The target was streptogramin A acetyltransferase from Gammaproteobacteria, or possibly one domain of it. The site was a helical stretch near its N-terminus, mixing hydrophobic and basic side chains, together with nearby loops.

Target sequence: MSFDLRFALRRFKYLLTKLKYSRNLTIKLGKFVYVGKEVNLSSNISIGDCSYIGQFSYIAPNVHIGNFALFSDNVNIIGHDHKFDVVGTPTILSGLPVEVPTFIGDDVWLGHAVTIMRGVEIGNGSIIASNSVVTKDIPPYEIWAGVPAKKINIRFTPDQIKKHESFLNDFKNGLIELKHDRNLEGIR

Starting 65-residue minibinder: GYTKEEVIEQLKEFFDADEPEKEGDRSYFKIEDYEGYLDPNETAYVYVYLDDDGDVVLEFVFKLN

Co-folded model of the target and the binder:
Amino acid sequence: MSFDLRFALRRFKYLLTKLKYSRNLTIKLGKFVYVGKEVNLSSNISIGDCSYIGQFSYIAPNVHIGNFALFSDNVNIIGHDHKFDVVGTPTILSGLPVEVPTFIGDDVWLGHAVTIMRGVEIGNGSIIASNSVVTKDIPPYEIWAGVPAKKINIRFTPDQIKKHESFLNDFKNGLIELKHDRNLEGIR
Amino acid sequence: GYTKEEVIEQLKEFFDADEPEKEGDRSYFKIEDYEGYLDPNETAYVYVYLDDDGDVVLEFVFKLN
């Protein structure tokens, strides 16, 4: 019974999240998405099913996030830098470069206060340690840390990755149906 | 499990709210702002009642003013 009450209250927050952000037609949210308080979602954002965006985070325009993403608090994806390479023109007067998309895969975990630079692609299952600054693409299932972030470990063996990817793909293809947002028993 | 009254007490704390209104056998909270999720023209109604089996039901209704 207390479990059911807590799920009901989380369901309220999922509905509030949809209500708040669906007014912007460039924002697409999946099922069971929670966006924490004082998060700034820009335009042209997609967030897949069962993803969690921690409070006080900033998500630049043109960012696409997969299923089961877990962003801690104060995550920043920065997408609006000035040009800095126009000789004879100060940076503030140089305008903005062409915007490029940022892609975050399925089951990516971003630690507290992680910064992601625009235009990177972060592969499925990657883990980024708290306070890291990501300036380059991250291959799937790698663990990265630091400023700038560098690979510090791998998450799974190749066979374990194959099994993990099978679940992610089955979910995307509608072969797995969630009854609860955080209970794996509802997945099976 | 929870009784309707126990759920109401938990909701009062969760929403930082006074006693709910009544509508027949249902009790409800009128929520005009929750942590900045609702615009000034939006209201959430949270109903608490018992279903035919006697189990507590929470129902959420969102309205524009």

All structures and effects on binding described here were calculated, not measured. Substitutions always refer to the binder.

## Step 1: D39E/A44M/V46A

In the starting binder, loop residue Asp39 formed a salt bridge with target Arg23. On strand 3, Ala44 packed against target Phe12, which Val46 only grazed. Predicted affinity rose, and all three substitutions were kept.

Glu39 retained the bridge and added packing on Arg23, Met44 reached target Leu15 as well as Phe12, and Ala46 made no steady contact. The longer side chains may have outweighed losses elsewhere, including the binder's Gly36 backbone hydrogen bond to target Lys20.

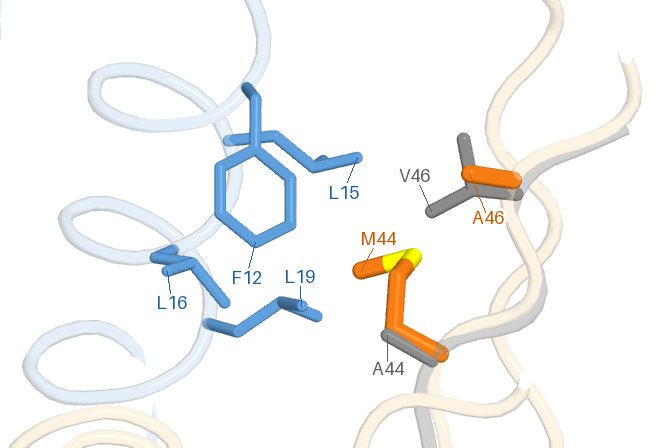
A44M and V46A near target Phe12, Leu15, Leu16 and Leu19, with old side chains gray, new ones orange and target residues blue. In every panel, a dashed line is a polar contact in that particular model; the description keeps to bonds found in a majority of the models.

## Step 2: L38E/V56L/F62W

Binder loop residue Leu38 rested on target Leu16, while Val56 and Phe62 on strand 4 touched target Phe3 and Leu19. The variant scored far below the best design so far and had no reliable pose. A carboxylate against leucine was a plausible cost, though either larger side chain could have contributed.

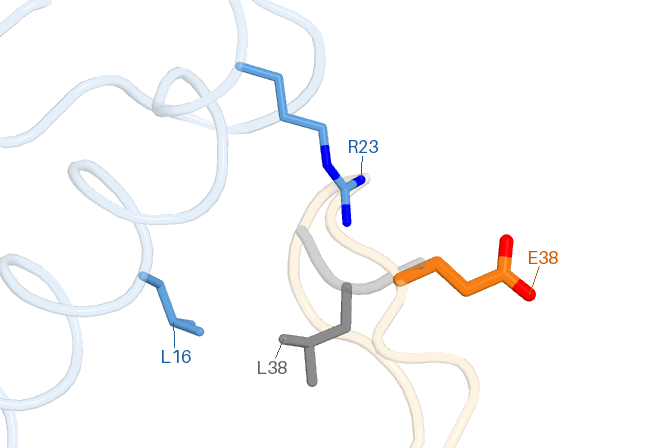
L38E beside target Leu16 and Arg23.

## Step 3: M44V/V56M

The binder's Met44 lay against target Phe12 and Leu15, and its Val56 against Phe3. The calculation favored this pair, which was carried forward.

Both new residues kept the same partners, so the contacts did not explain the gain. Valine suits a β-strand, and flexible methionine may have fitted Phe3 better.

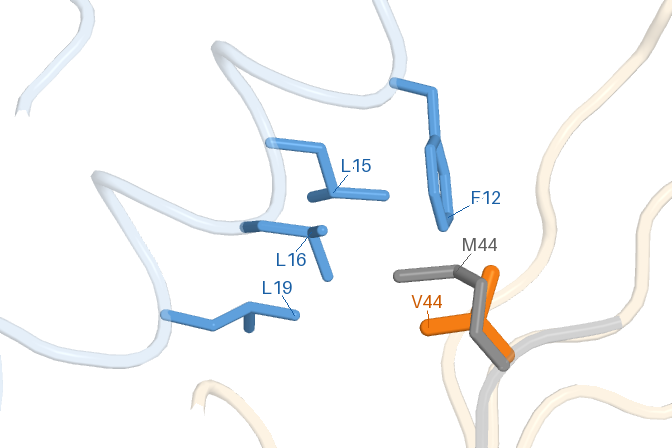
M44V near target Phe12, Leu15, Leu16 and Leu19.

## Step 4: I31W/V57L

Ile31 on the binder's strand 2 packed against target Phe12, and Val57 on strand 4 brushed Phe3. Predicted affinity fell sharply.

Trp31 still touched Phe12, but Leu57 had no steady partner. Binder Phe60 gained target Leu15, while binder Phe14 lost Phe12 and Lys13 and binder Leu38 lost Leu16. The bulky indole may have displaced its neighbors.

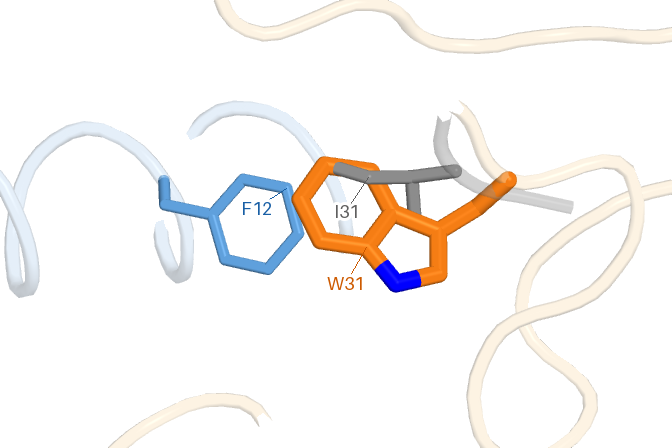
I31W beside target Phe12.

## Step 5: Y37M/F60L

Binder loop residue Tyr37 packed on target Leu16, Thr17, Lys20 and Lys37, and hydrogen-bonded to target Tyr34 and the backbone of Val35, Gly36 and Lys37. Phe60, on the binder's strand 4, touched target Phe12. The pair was predicted to be severely damaging.

Met37 kept only the packing on Leu16 and Lys20, whereas Leu60 held Phe12 and added target Leu15. Losing the tyrosine's hydrogen bonds was the likelier cause.

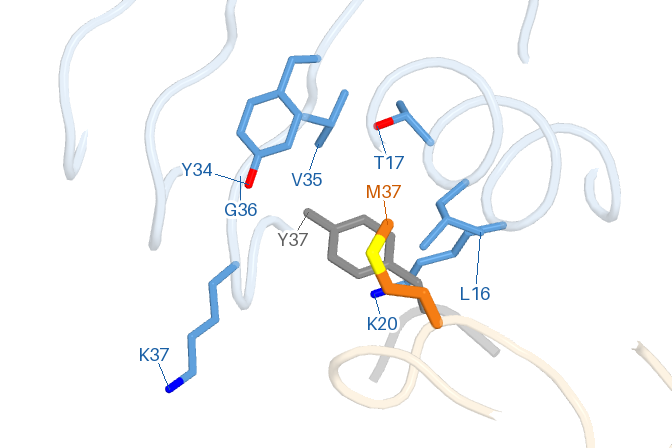
Y37M among target Leu16, Thr17, Lys20, Tyr34, Val35, Gly36 and Lys37.

## Step 6: Y34F/V44L

The binder's own Tyr34, in a loop, covered target Phe12 and Leu16, and its Val44 met Phe12 and Leu15. Predicted affinity was much lower.

The partners were unchanged, leaving the drop unexplained. Length alone seemed an unlikely problem at position 44, which had accommodated methionine, but leucine's shape or the missing hydroxyl at 34 might have mattered.

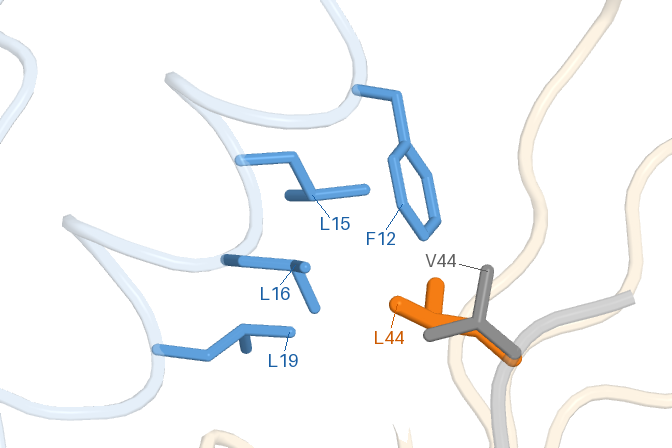
V44L near target Phe12, Leu15, Leu16 and Leu19.

## Step 7: E35W/A46V

Binder loop residue Glu35 lay against target Lys37, while Ala46 had no steady contact. The calculation disfavored the pair.

Trp35 stayed on Lys37 and Val46 reached target Phe12. Binder Ile31 lost Phe12, and binder Phe60 gained Leu15. Removing a negative charge beside a lysine may have been the cost.

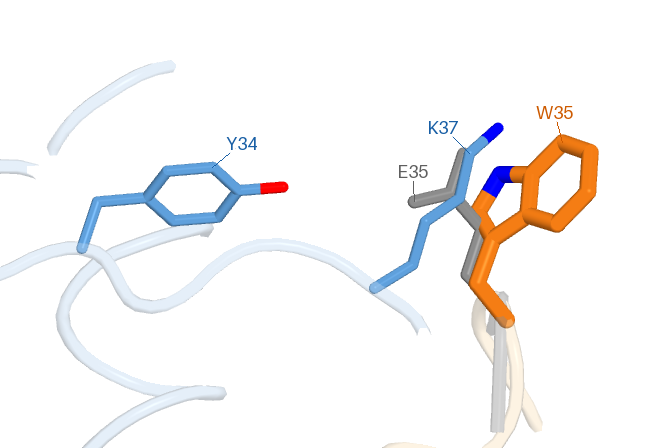
E35W near target Tyr34 and Lys37.

## Step 8: L11E/L38S/E39K

Leu11 in the binder's helix skimmed target Leu5 and Leu9, Leu38 packed on target Leu16, and Glu39 paired with target Arg23. This variant scored far below the best design so far, with no dependable pose. Each substitution could have hurt, since two leucines became polar and a positive charge replaced the arginine's acidic partner.

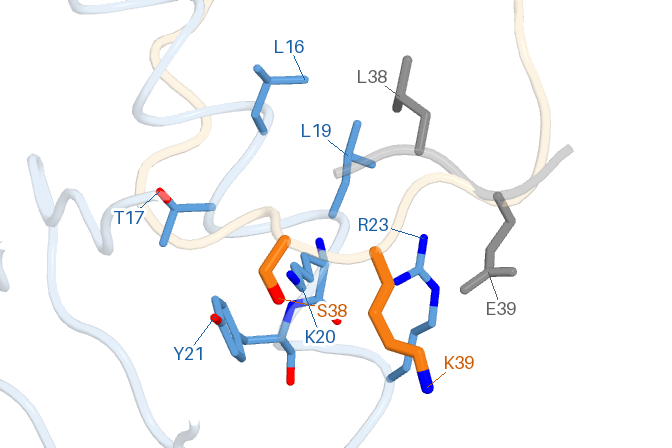
L38S and E39K, superimposed on the earlier design's pose, near target Leu16, Thr17, Leu19, Lys20, Tyr21 and Arg23.

## Step 9: Y34W/A46V/L58M

Binder Tyr34 touched target Phe12 and Leu16, and Ala46 lacked a steady partner. Leu58, on strand 4, packed on target Phe3 and Ala8 and made a backbone hydrogen bond to Arg11. The combination was predicted to be advantageous and became the best design so far.

Trp34 added target Lys13, Val46 reached Phe12, and Met58 kept its packing without the hydrogen bond. Binder Phe60 gained Leu15, while Ile31 and Val44 slipped from Phe12. The broader indole may have helped by covering the lysine's aliphatic stem. A46V had also appeared in the disfavored step 7, so its own contribution was unclear.

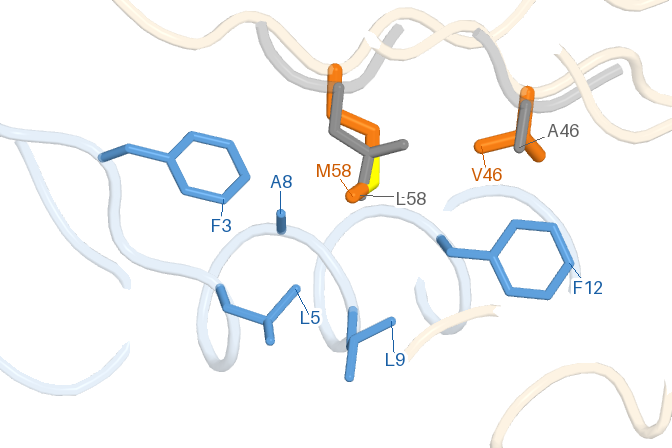
L58M and A46V near target Phe3, Leu5, Ala8, Leu9 and Phe12.

## Step 10: F14L/L38F/F62E

Phe14 in the binder's helix spanned target Leu9, Phe12 and Lys13, while Leu38 and Phe62 met target Leu16 and Leu19. Predicted affinity fell steeply, and no pose could be trusted. Three hydrophobic contacts were altered together, and putting a charge against Leu19 may have been especially costly.

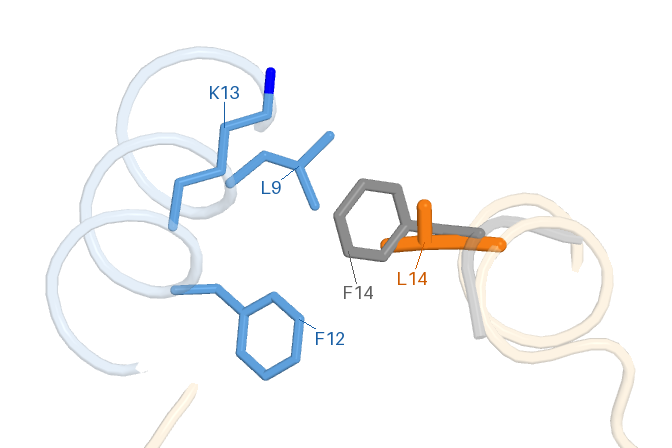
F14L beside target Leu9, Phe12 and Lys13.

## Step 11: I31R/G36E/E39D

Binder Ile31 and Gly36 only brushed target Phe12 and Lys20, respectively, and Glu39 bridged to Arg23. The calculation strongly disfavored the set and found no convincing pose.

Asp39 had made that bridge in the starting design, so the other substitutions were more suspect. Arginine may have disrupted hydrophobic packing, or the loop may have needed glycine's backbone freedom.

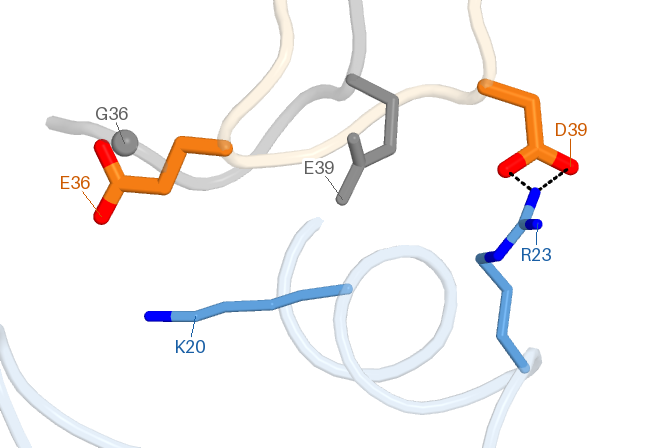
G36E and E39D near target Lys20 and Arg23.

## Step 12: W34M/M56I/V57Y

The binder's Trp34 covered target Phe12, Lys13 and Leu16, Met56 packed on Phe3, and Val57 grazed it. Predicted affinity was far lower.

Met34 lost Lys13, Ile56 kept Phe3, and Tyr57 found no steady partner. Binder Val44 regained Phe12, but binder Tyr37 lost its hydrogen bond to target Tyr34. The large ring at binder position 34 may have helped support that loop.

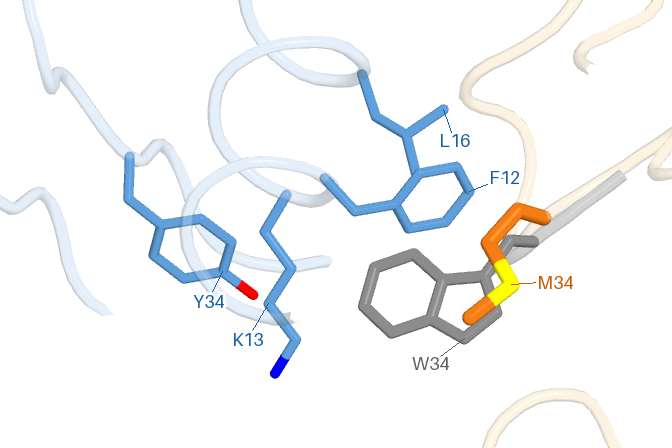
W34M near target Phe12, Lys13, Leu16 and Tyr34.

## Step 13: F14I/G36E/F62D

Binder Phe14 lay across target Leu9, Phe12 and Lys13, Gly36 just reached Lys20, and Phe62 rested on Leu19. The trio was predicted to be very damaging, and its placement was uncertain. As in step 10, two aromatic rings were removed and an acid was introduced at the Leu19 contact, probably weakening hydrophobic packing.

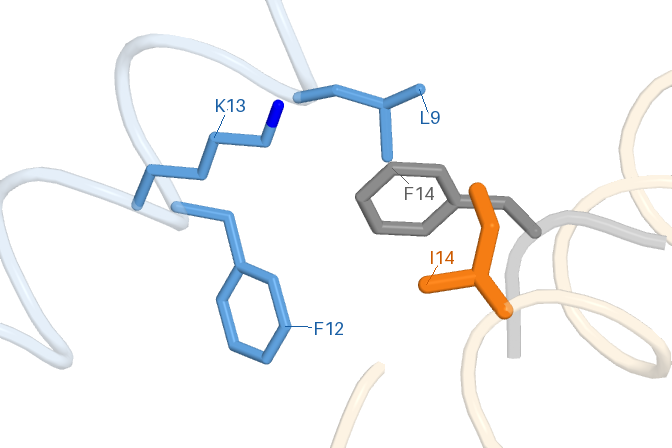
F14I beside target Leu9, Phe12 and Lys13.

## Step 14: Q10R/L11A/L38M

In the binder's helix, Gln10 packed on target Leu5 and Leu11 skimmed Leu5 and Leu9. Loop residue Leu38 touched target Leu16. Predicted affinity fell a long way, leaving no reliable pose.

Methionine was a conservative replacement, though it may have fitted poorly. Alternatively, alanine may have loosened the binder's core, or arginine been repelled by the basic site.

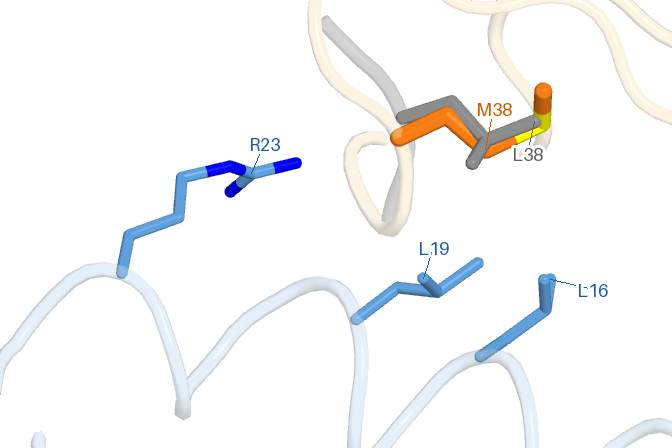
L38M, superimposed on the earlier design's pose, near target Leu16, Leu19 and Arg23.

## Step 15: I31R/F60L/F62M

Binder Ile31 grazed target Phe12, Phe60 packed on Arg11, Phe12 and Leu15, and Phe62 touched Leu19. The variant scored far below the best design so far and could not be placed with confidence. The loss of two rings and the added charge near Phe12 were both plausible causes.

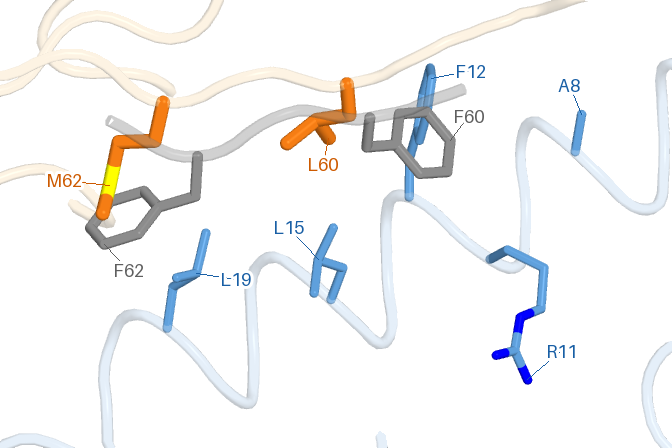
F60L and F62M near target Ala8, Arg11, Phe12, Leu15 and Leu19.

## The resulting design

The best design overall came from step 9. It differed from the start by Y34W/D39E/A44V/V56M/L58M, with a confidently modelled interface and much higher predicted affinity.

Final sequence: GYTKEEVIEQLKEFFDADEPEKEGDRSYFKIEDWEGYLEPNETVYVYVYLDDDGDMVMEFVFKLN

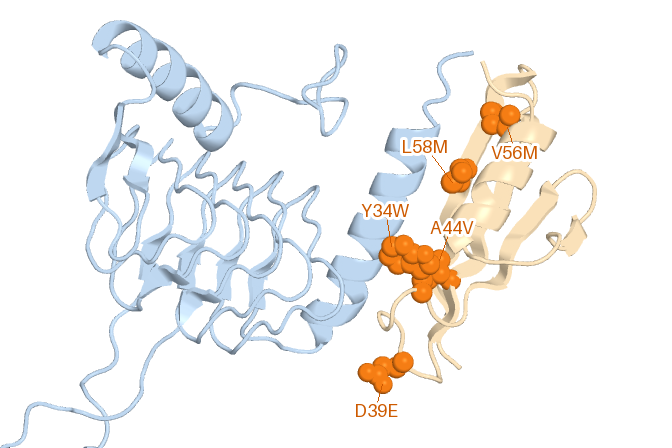
The final complex, with the target pale blue, the binder pale orange and side chains that differ from the start as orange spheres.

## What this target wants

The predictions favored broad hydrophobic cover of the target helix. Binder Phe14, Phe15, Trp34, Val46 and Phe60 surrounded target Phe12, while binder Val44, Leu38 and Phe62 met Leu15, Leu16 and Leu19, respectively. Methionines at binder positions 56 and 58 covered target Phe3. At the polar edge, the favored design used Tyr37 to hydrogen-bond to the target loop, and Glu39 and Glu42 to pair with target Arg23.

Since substitutions always came in groups, individual preferences remain inferences. The calculations argued against charges at hydrophobic contacts, a positive residue facing Arg23, extra bulk at binder position 31, and losing the aromatic rings at 14, 34, 37, 60 or 62. Every variant that replaced binder Gly36, Leu38 or Phe62 also lacked a reliable pose, so the predictions favored leaving those in place.